Interviewer: The target is a phosphate ABC transporter permease from Gammaproteobacteria.

Target sequence: MIRIEKELTIINKLGLHARAATELVKLATSFSADILVQKDGKSVSANSVLGLMMLEGSQNKQVKVVCEGDDAEAAMEAIEALFSARFNEDE

Starting minibinder: SENERIFRALKRYFDFLLFNHNMMLHDPKKRAFFKKNPGKKRALERFLRREMRKLLKVVRRASKRRGLSPEIKLILRIARRIIEDILAN

This is the structural model for those sequences.
Amino acid sequence: MIRIEKELTIINKLGLHARAATELVKLATSFSADILVQKDGKSVSANSVLGLMMLEGSQNKQVKVVCEGDDAEAAMEAIEALFSARFNEDE
Amino acid sequence: SENERIFRALKRYFDFLLFNHNMMLHDPKKRAFFKKNPGKKRALERFLRREMRKLLKVVRRASKRRGLSPEIKLILRIARRIIEDILAN
């Protein structure tokens, strides 16, 4: 069982709003690992759009991503790439 | 508790509707499909809007329940705002 934690910064202008959260859910559900996103003492599953939006992750805020499972390394790499790509938004 | 069960059902159904709404709007494959199939796009839009109207009524009623935790109150408020924005378009 592999467990990886990483703090990631939200860099897209609109933050973790409905579209960005949906992109994360789409990506996260393609892995078998359990994936949690944590901010300000809240912990939500990366399989819930509403859960992710409840974190109120705005631009320049950090979240902790926790991936646990056999493909946790691949999941974390993919999630890092999505954050770095601004959730595929132009800004 | 009964509040928790009601909330979990609402959250699950809202997540389903919201995910499909956003996929229709933003997913490249879905966008390409609906460009070629505008009747199916209109049908899905009508379904999603009808279900969002139903859910808005349920969310409003649930918000009036006694004994709601601060977390559930926040979830319901956020869900209400998102649904209202979707329906305003």

All structures and binding outcomes here are computed predictions rather than measurements.

Is K11N, in the binder's first helix, better, worse or a tie?

Designer: Worse, by prediction. Neither this candidate nor the starting design has a reliable pose on the target, so contacts cannot say why.

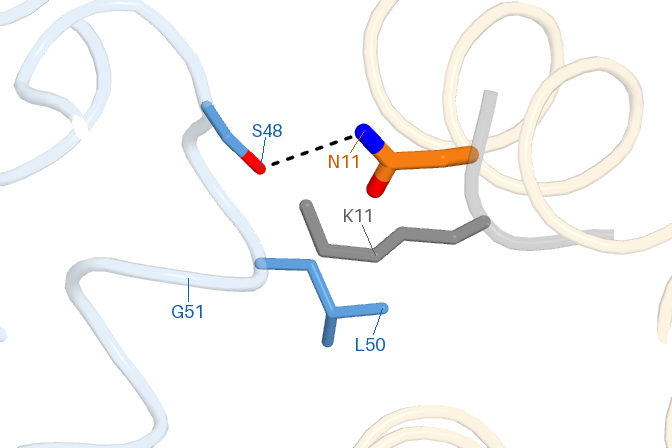
K11N beside target S48, L50 and G51, with the old side chain gray, the new one orange and target residues blue. Dashes in these pictures mark polar contacts in a single prediction; the discussion ignores those that don't recur across predictions.

Interviewer: How would D15H, in the same helix, change engagement with the target?

Designer: It weakens predicted engagement. A small acid becomes a larger ring, but the pose stays too uncertain to interpret.

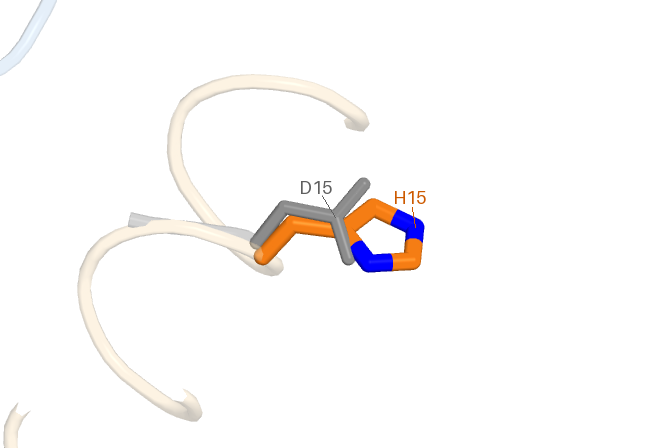
D15H, with the old binder laid onto the new pose and no target residue close enough to draw.

Interviewer: Does D15P strengthen the binder's hold?

Designer: No, modelled binding gets weaker. Proline may disturb the helix, though no dependable pose supports that explanation.

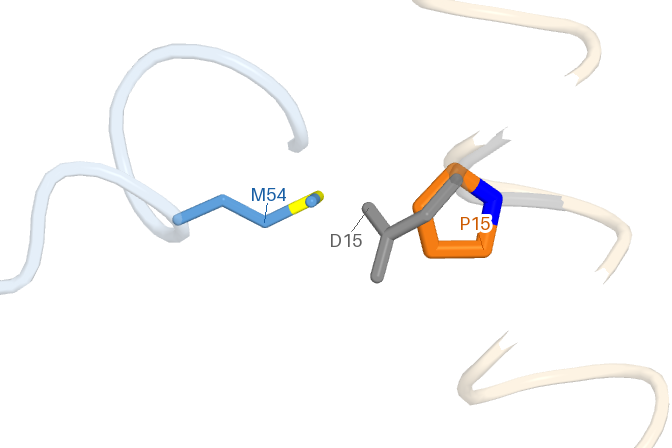
D15P near target M54, with the old binder laid onto the new pose.

Interviewer: How does D27S, in the loop after that helix, change affinity?

Designer: It probably lowers it, the predictions say. Serine removes a negative charge, but with the binder's placement unsettled, I cannot name a lost contact.

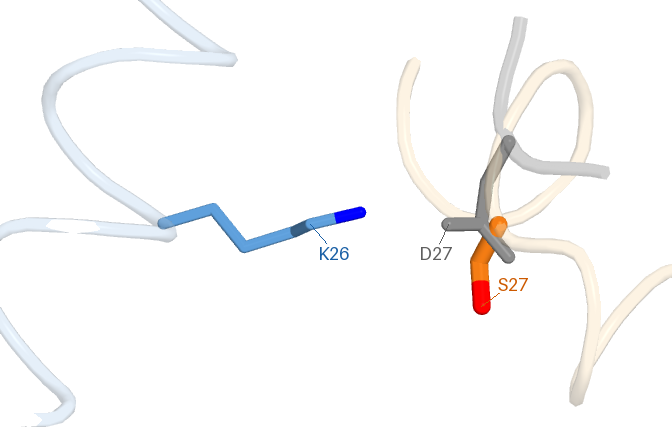
D27S beside target K26.

Interviewer: Back in the first helix, how would you tag D15Y?

Designer: Predicted worse. Tyrosine trades charge for aromatic bulk, again without a trustworthy pose.

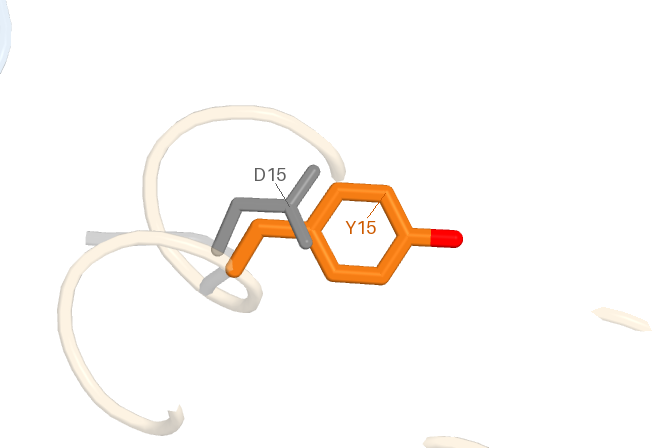
D15Y, with the old binder laid onto the new pose and no target residue within drawing range.

Interviewer: What does K41A, in the binder's third helix, do to engagement?

Designer: It leaves computed engagement about the same. Trimming the lysine does not settle the pose, and the starting design remains the incumbent.

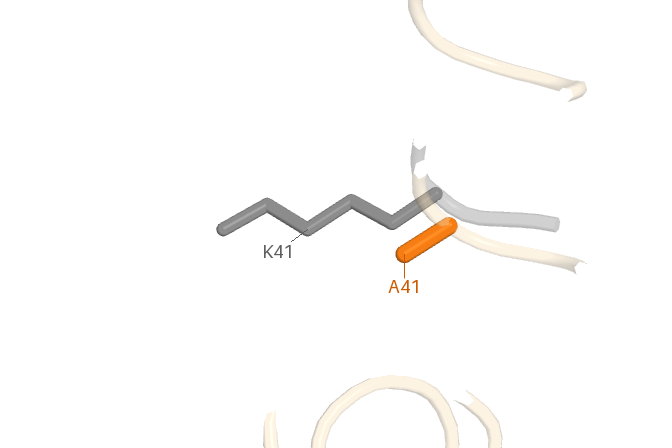
K41A, with no target residue near enough to show.

Interviewer: Does I82T, in the fourth helix, strengthen the hold?

Designer: Yes, predicted binding strengthens. Where the isoleucine version had no reliable placement, this candidate has one, with binder T82 against target M53. A smaller, more polar side chain may fit more easily beside that methionine. This becomes the incumbent.

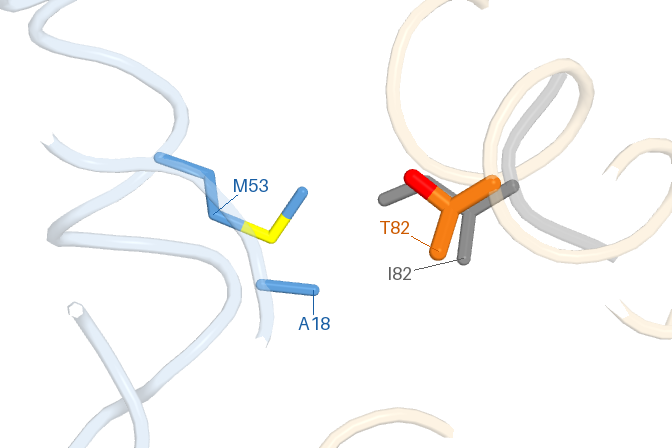
I82T beside target A18 and M53.

Interviewer: How does adding L18I, in the first helix, change affinity?

Designer: It is expected to raise it greatly. The leucine rested against target A18 and V49, whereas isoleucine only grazes those two and target T22. Meanwhile, binder F14 gains packing with target M53, binder D15 with target V49, and binder N22 with target R19. Moving the side chain's branch closer to the backbone may let the whole helix sit better. The replacement is carried forward with I82T.

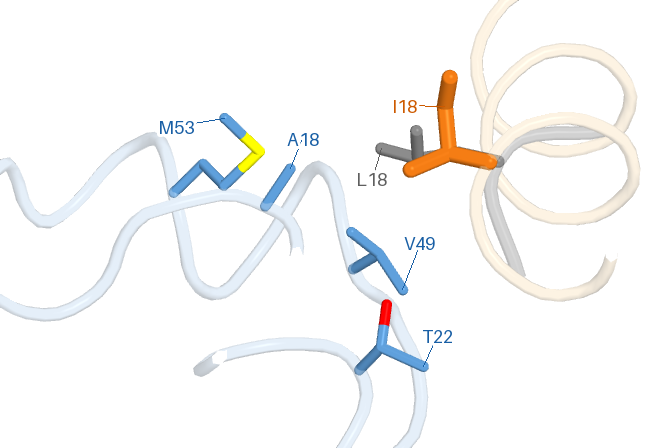
L18I among target A18, T22, V49 and M53.

Interviewer: Next door is F19T. Better, worse or a tie?

Designer: Far worse, as predicted binding goes. The phenylalanine lies across T22, V25 and K26 on a target helix, while threonine merely brushes target T22 and V49. It seems too small to cover the surface that the ring did, so F19 stays.

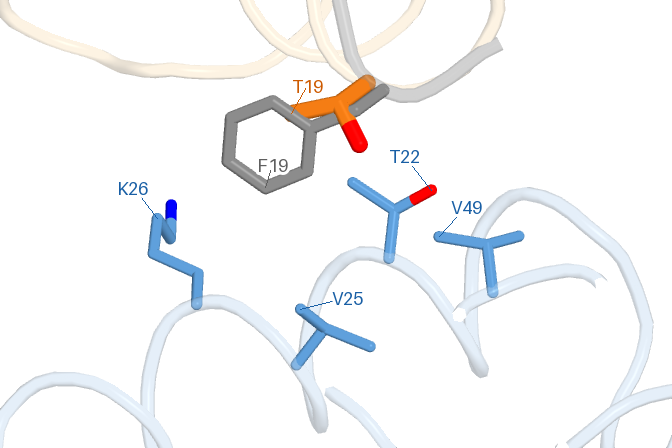
F19T with target T22, V25, K26 and V49.

Interviewer: How would P28Y, in the binder's second helix, alter engagement?

Designer: Modelled engagement is essentially unchanged. Proline only skims target K26, and tyrosine finds no lasting contact, so the added bulk apparently goes unused. The incumbent stands.

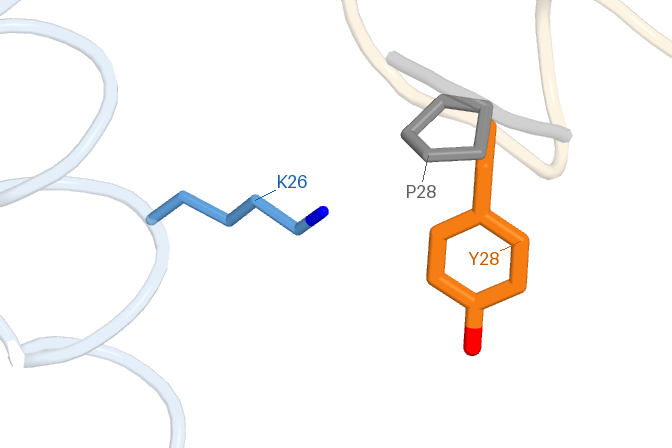
P28Y near target K26.

Interviewer: Does D15M tighten the incumbent's hold?

Designer: No, predicted binding gets much weaker. In the incumbent, D15 nestles against target S48 and V49, hydrogen bonding to S48 and to the backbone of V49 and L50. With methionine there is no longer a reliable pose. A hydrophobic side chain cannot reproduce those bonds, which suggests that they anchor the binder. That could also account for the histidine, proline and tyrosine results.

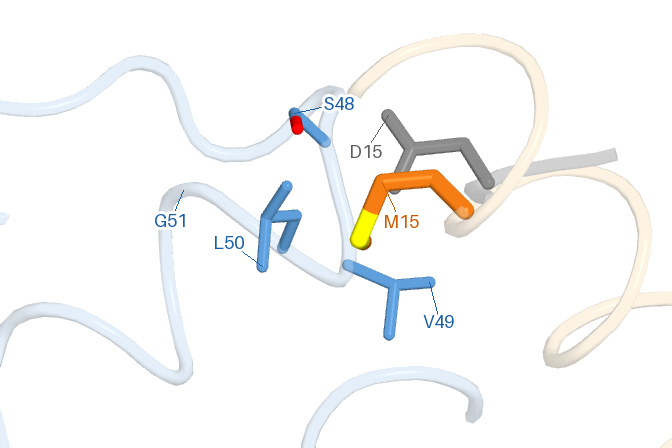
D15M laid onto the earlier design's pose, beside target S48, V49, L50 and G51.

Interviewer: How does I75G, in the fourth helix, affect affinity?

Designer: It probably raises it, going by the predictions. Isoleucine pressed on target L50 and M54, which glycine hardly reaches. In exchange, binder F7 now meets both, and binder A79 meets L50. Glycine usually costs a helix some stability, but here the room it leaves appears to let other side chains close in. This candidate becomes the incumbent.

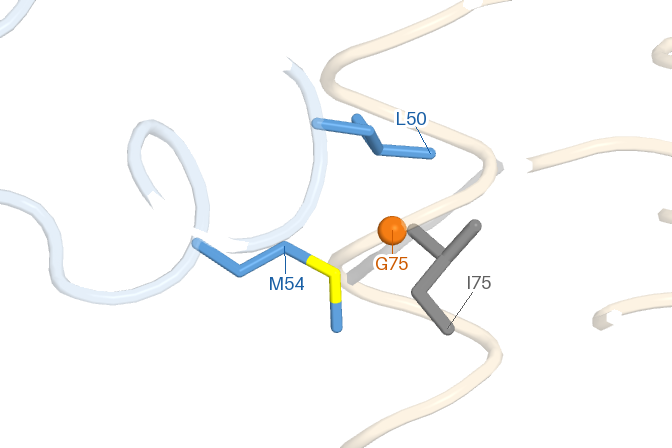
I75G beside target L50 and M54.

Interviewer: Which tag does D15E get against that incumbent?

Designer: Far worse, in the predictions. Aspartate still bonds to target S48 and the backbone of V49 and L50, while the glutamate candidate cannot be placed with confidence. Both carry the same charge, so charge alone seems insufficient. One extra methylene probably puts the acid out of position.

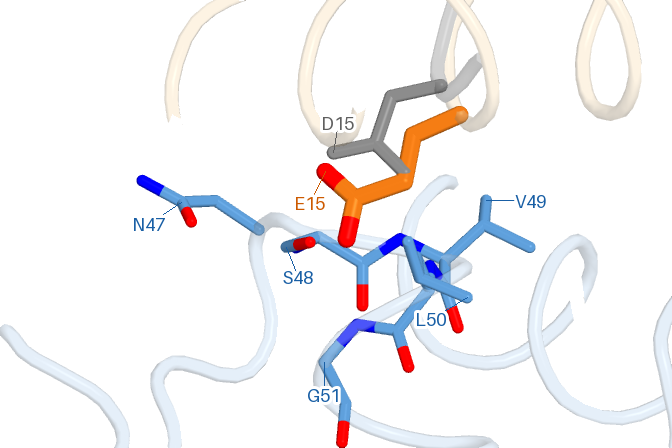
D15E laid onto the earlier design's pose, with target N47, S48, V49, L50 and G51.

Interviewer: How would G75F change the binder's engagement?

Designer: It sharply weakens computed engagement. Phenylalanine leans on target L50 and M54, which glycine scarcely met, but binder F7 and A79 both lose their packing with L50. As with isoleucine, bulk here seems to buy local contact at the expense of the surrounding fit. G75 stays.

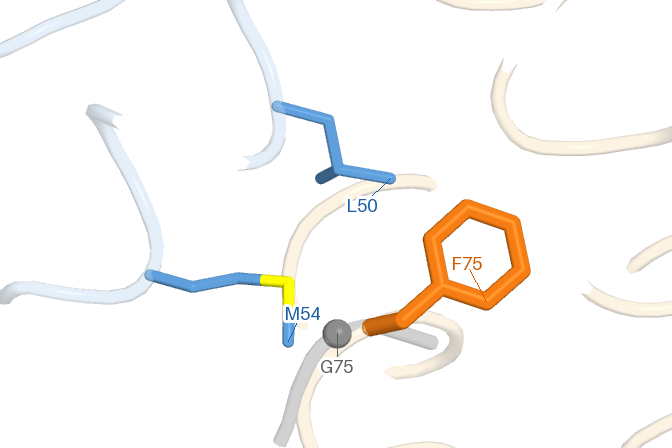
G75F beside target L50 and M54.

Interviewer: Does N22V, in the first helix, strengthen the hold?

Designer: No, predicted binding stays roughly where it was. The binder's asparagine sits against target R19 and T22 and hydrogen bonds to that threonine. Valine keeps the packing without the bond, suggesting that the bond adds little overall.

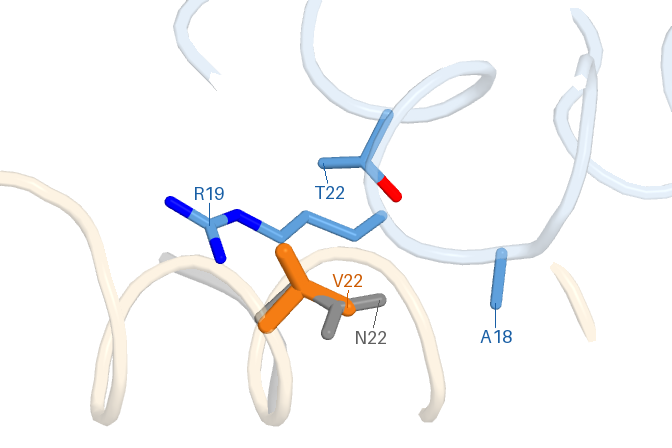
N22V with target A18, R19 and T22.

Interviewer: And what does N22Q do to affinity?

Designer: It is expected to leave it about unchanged. Glutamine keeps the packing with target R19 and T22 and reaches target A18, but lacks asparagine's hydrogen bond. The position looks tolerant, and the incumbent keeps N22.

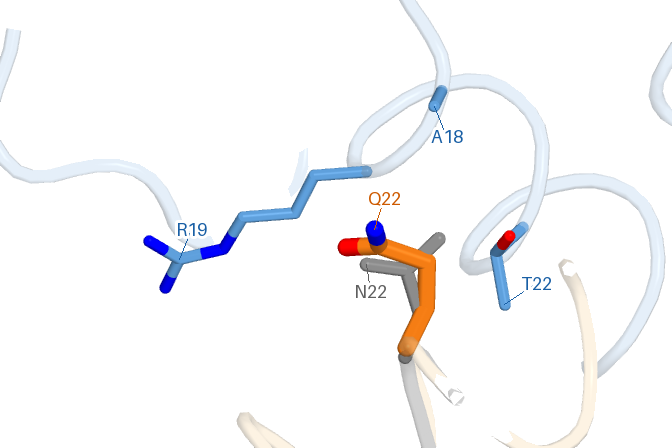
N22Q with target A18, R19 and T22.

Interviewer: Which candidate ranks best overall?

Designer: L18I/I75G/I82T, which is predicted to bind far better than the start and has a confidently modelled interface.

Its sequence: SENERIFRALKRYFDFLIFNHNMMLHDPKKRAFFKKNPGKKRALERFLRREMRKLLKVVRRASKRRGLSPEIKLGLRIARRTIEDILAN

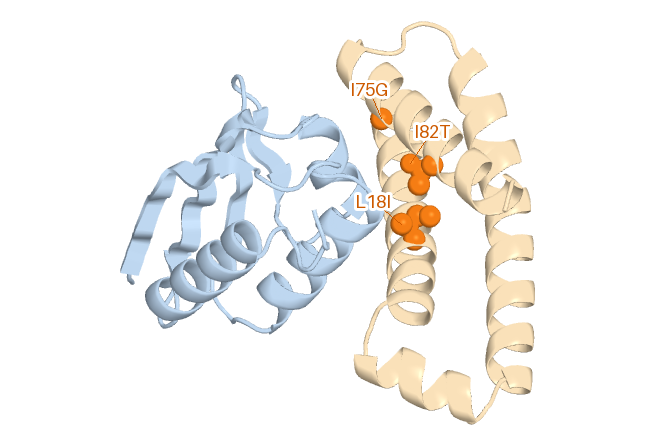
The whole final complex, with the target pale blue, the binder pale orange and side chains that differ from the start as orange spheres.

Interviewer: What does this target want from a binder?

Designer: The predictions favor a precise polar anchor surrounded by hydrophobic packing. The anchor is aspartate at binder position 15, bonding to target S48 and the backbone of V49 and L50. Nearby, binder position 19 favors a broad side chain, phenylalanine, over target T22, V25 and K26.

The target's hydrophobic patch of L50, M53 and M54 is covered by binder F7, K11 and F14 from the first helix and E71, L74, I78 and A79 from the fourth. Elsewhere, binder H26 lies against target R19, while target K26 packs with binder M23 and forms a salt bridge with binder D27. Of these, only K11 and D27 were replaced, both for the worse and without a reliable pose, so the others' importance is inferred from structure alone.

Around those contacts, the predictions favor side chains that seem to let their neighbours settle: isoleucine at binder position 18, glycine at 75 and threonine at 82. Positions 22, 28 and 41 tolerate the replacements tried. The things to avoid are replacing D15, even with another acid, shrinking F19 to a small polar residue, and putting bulk at 75.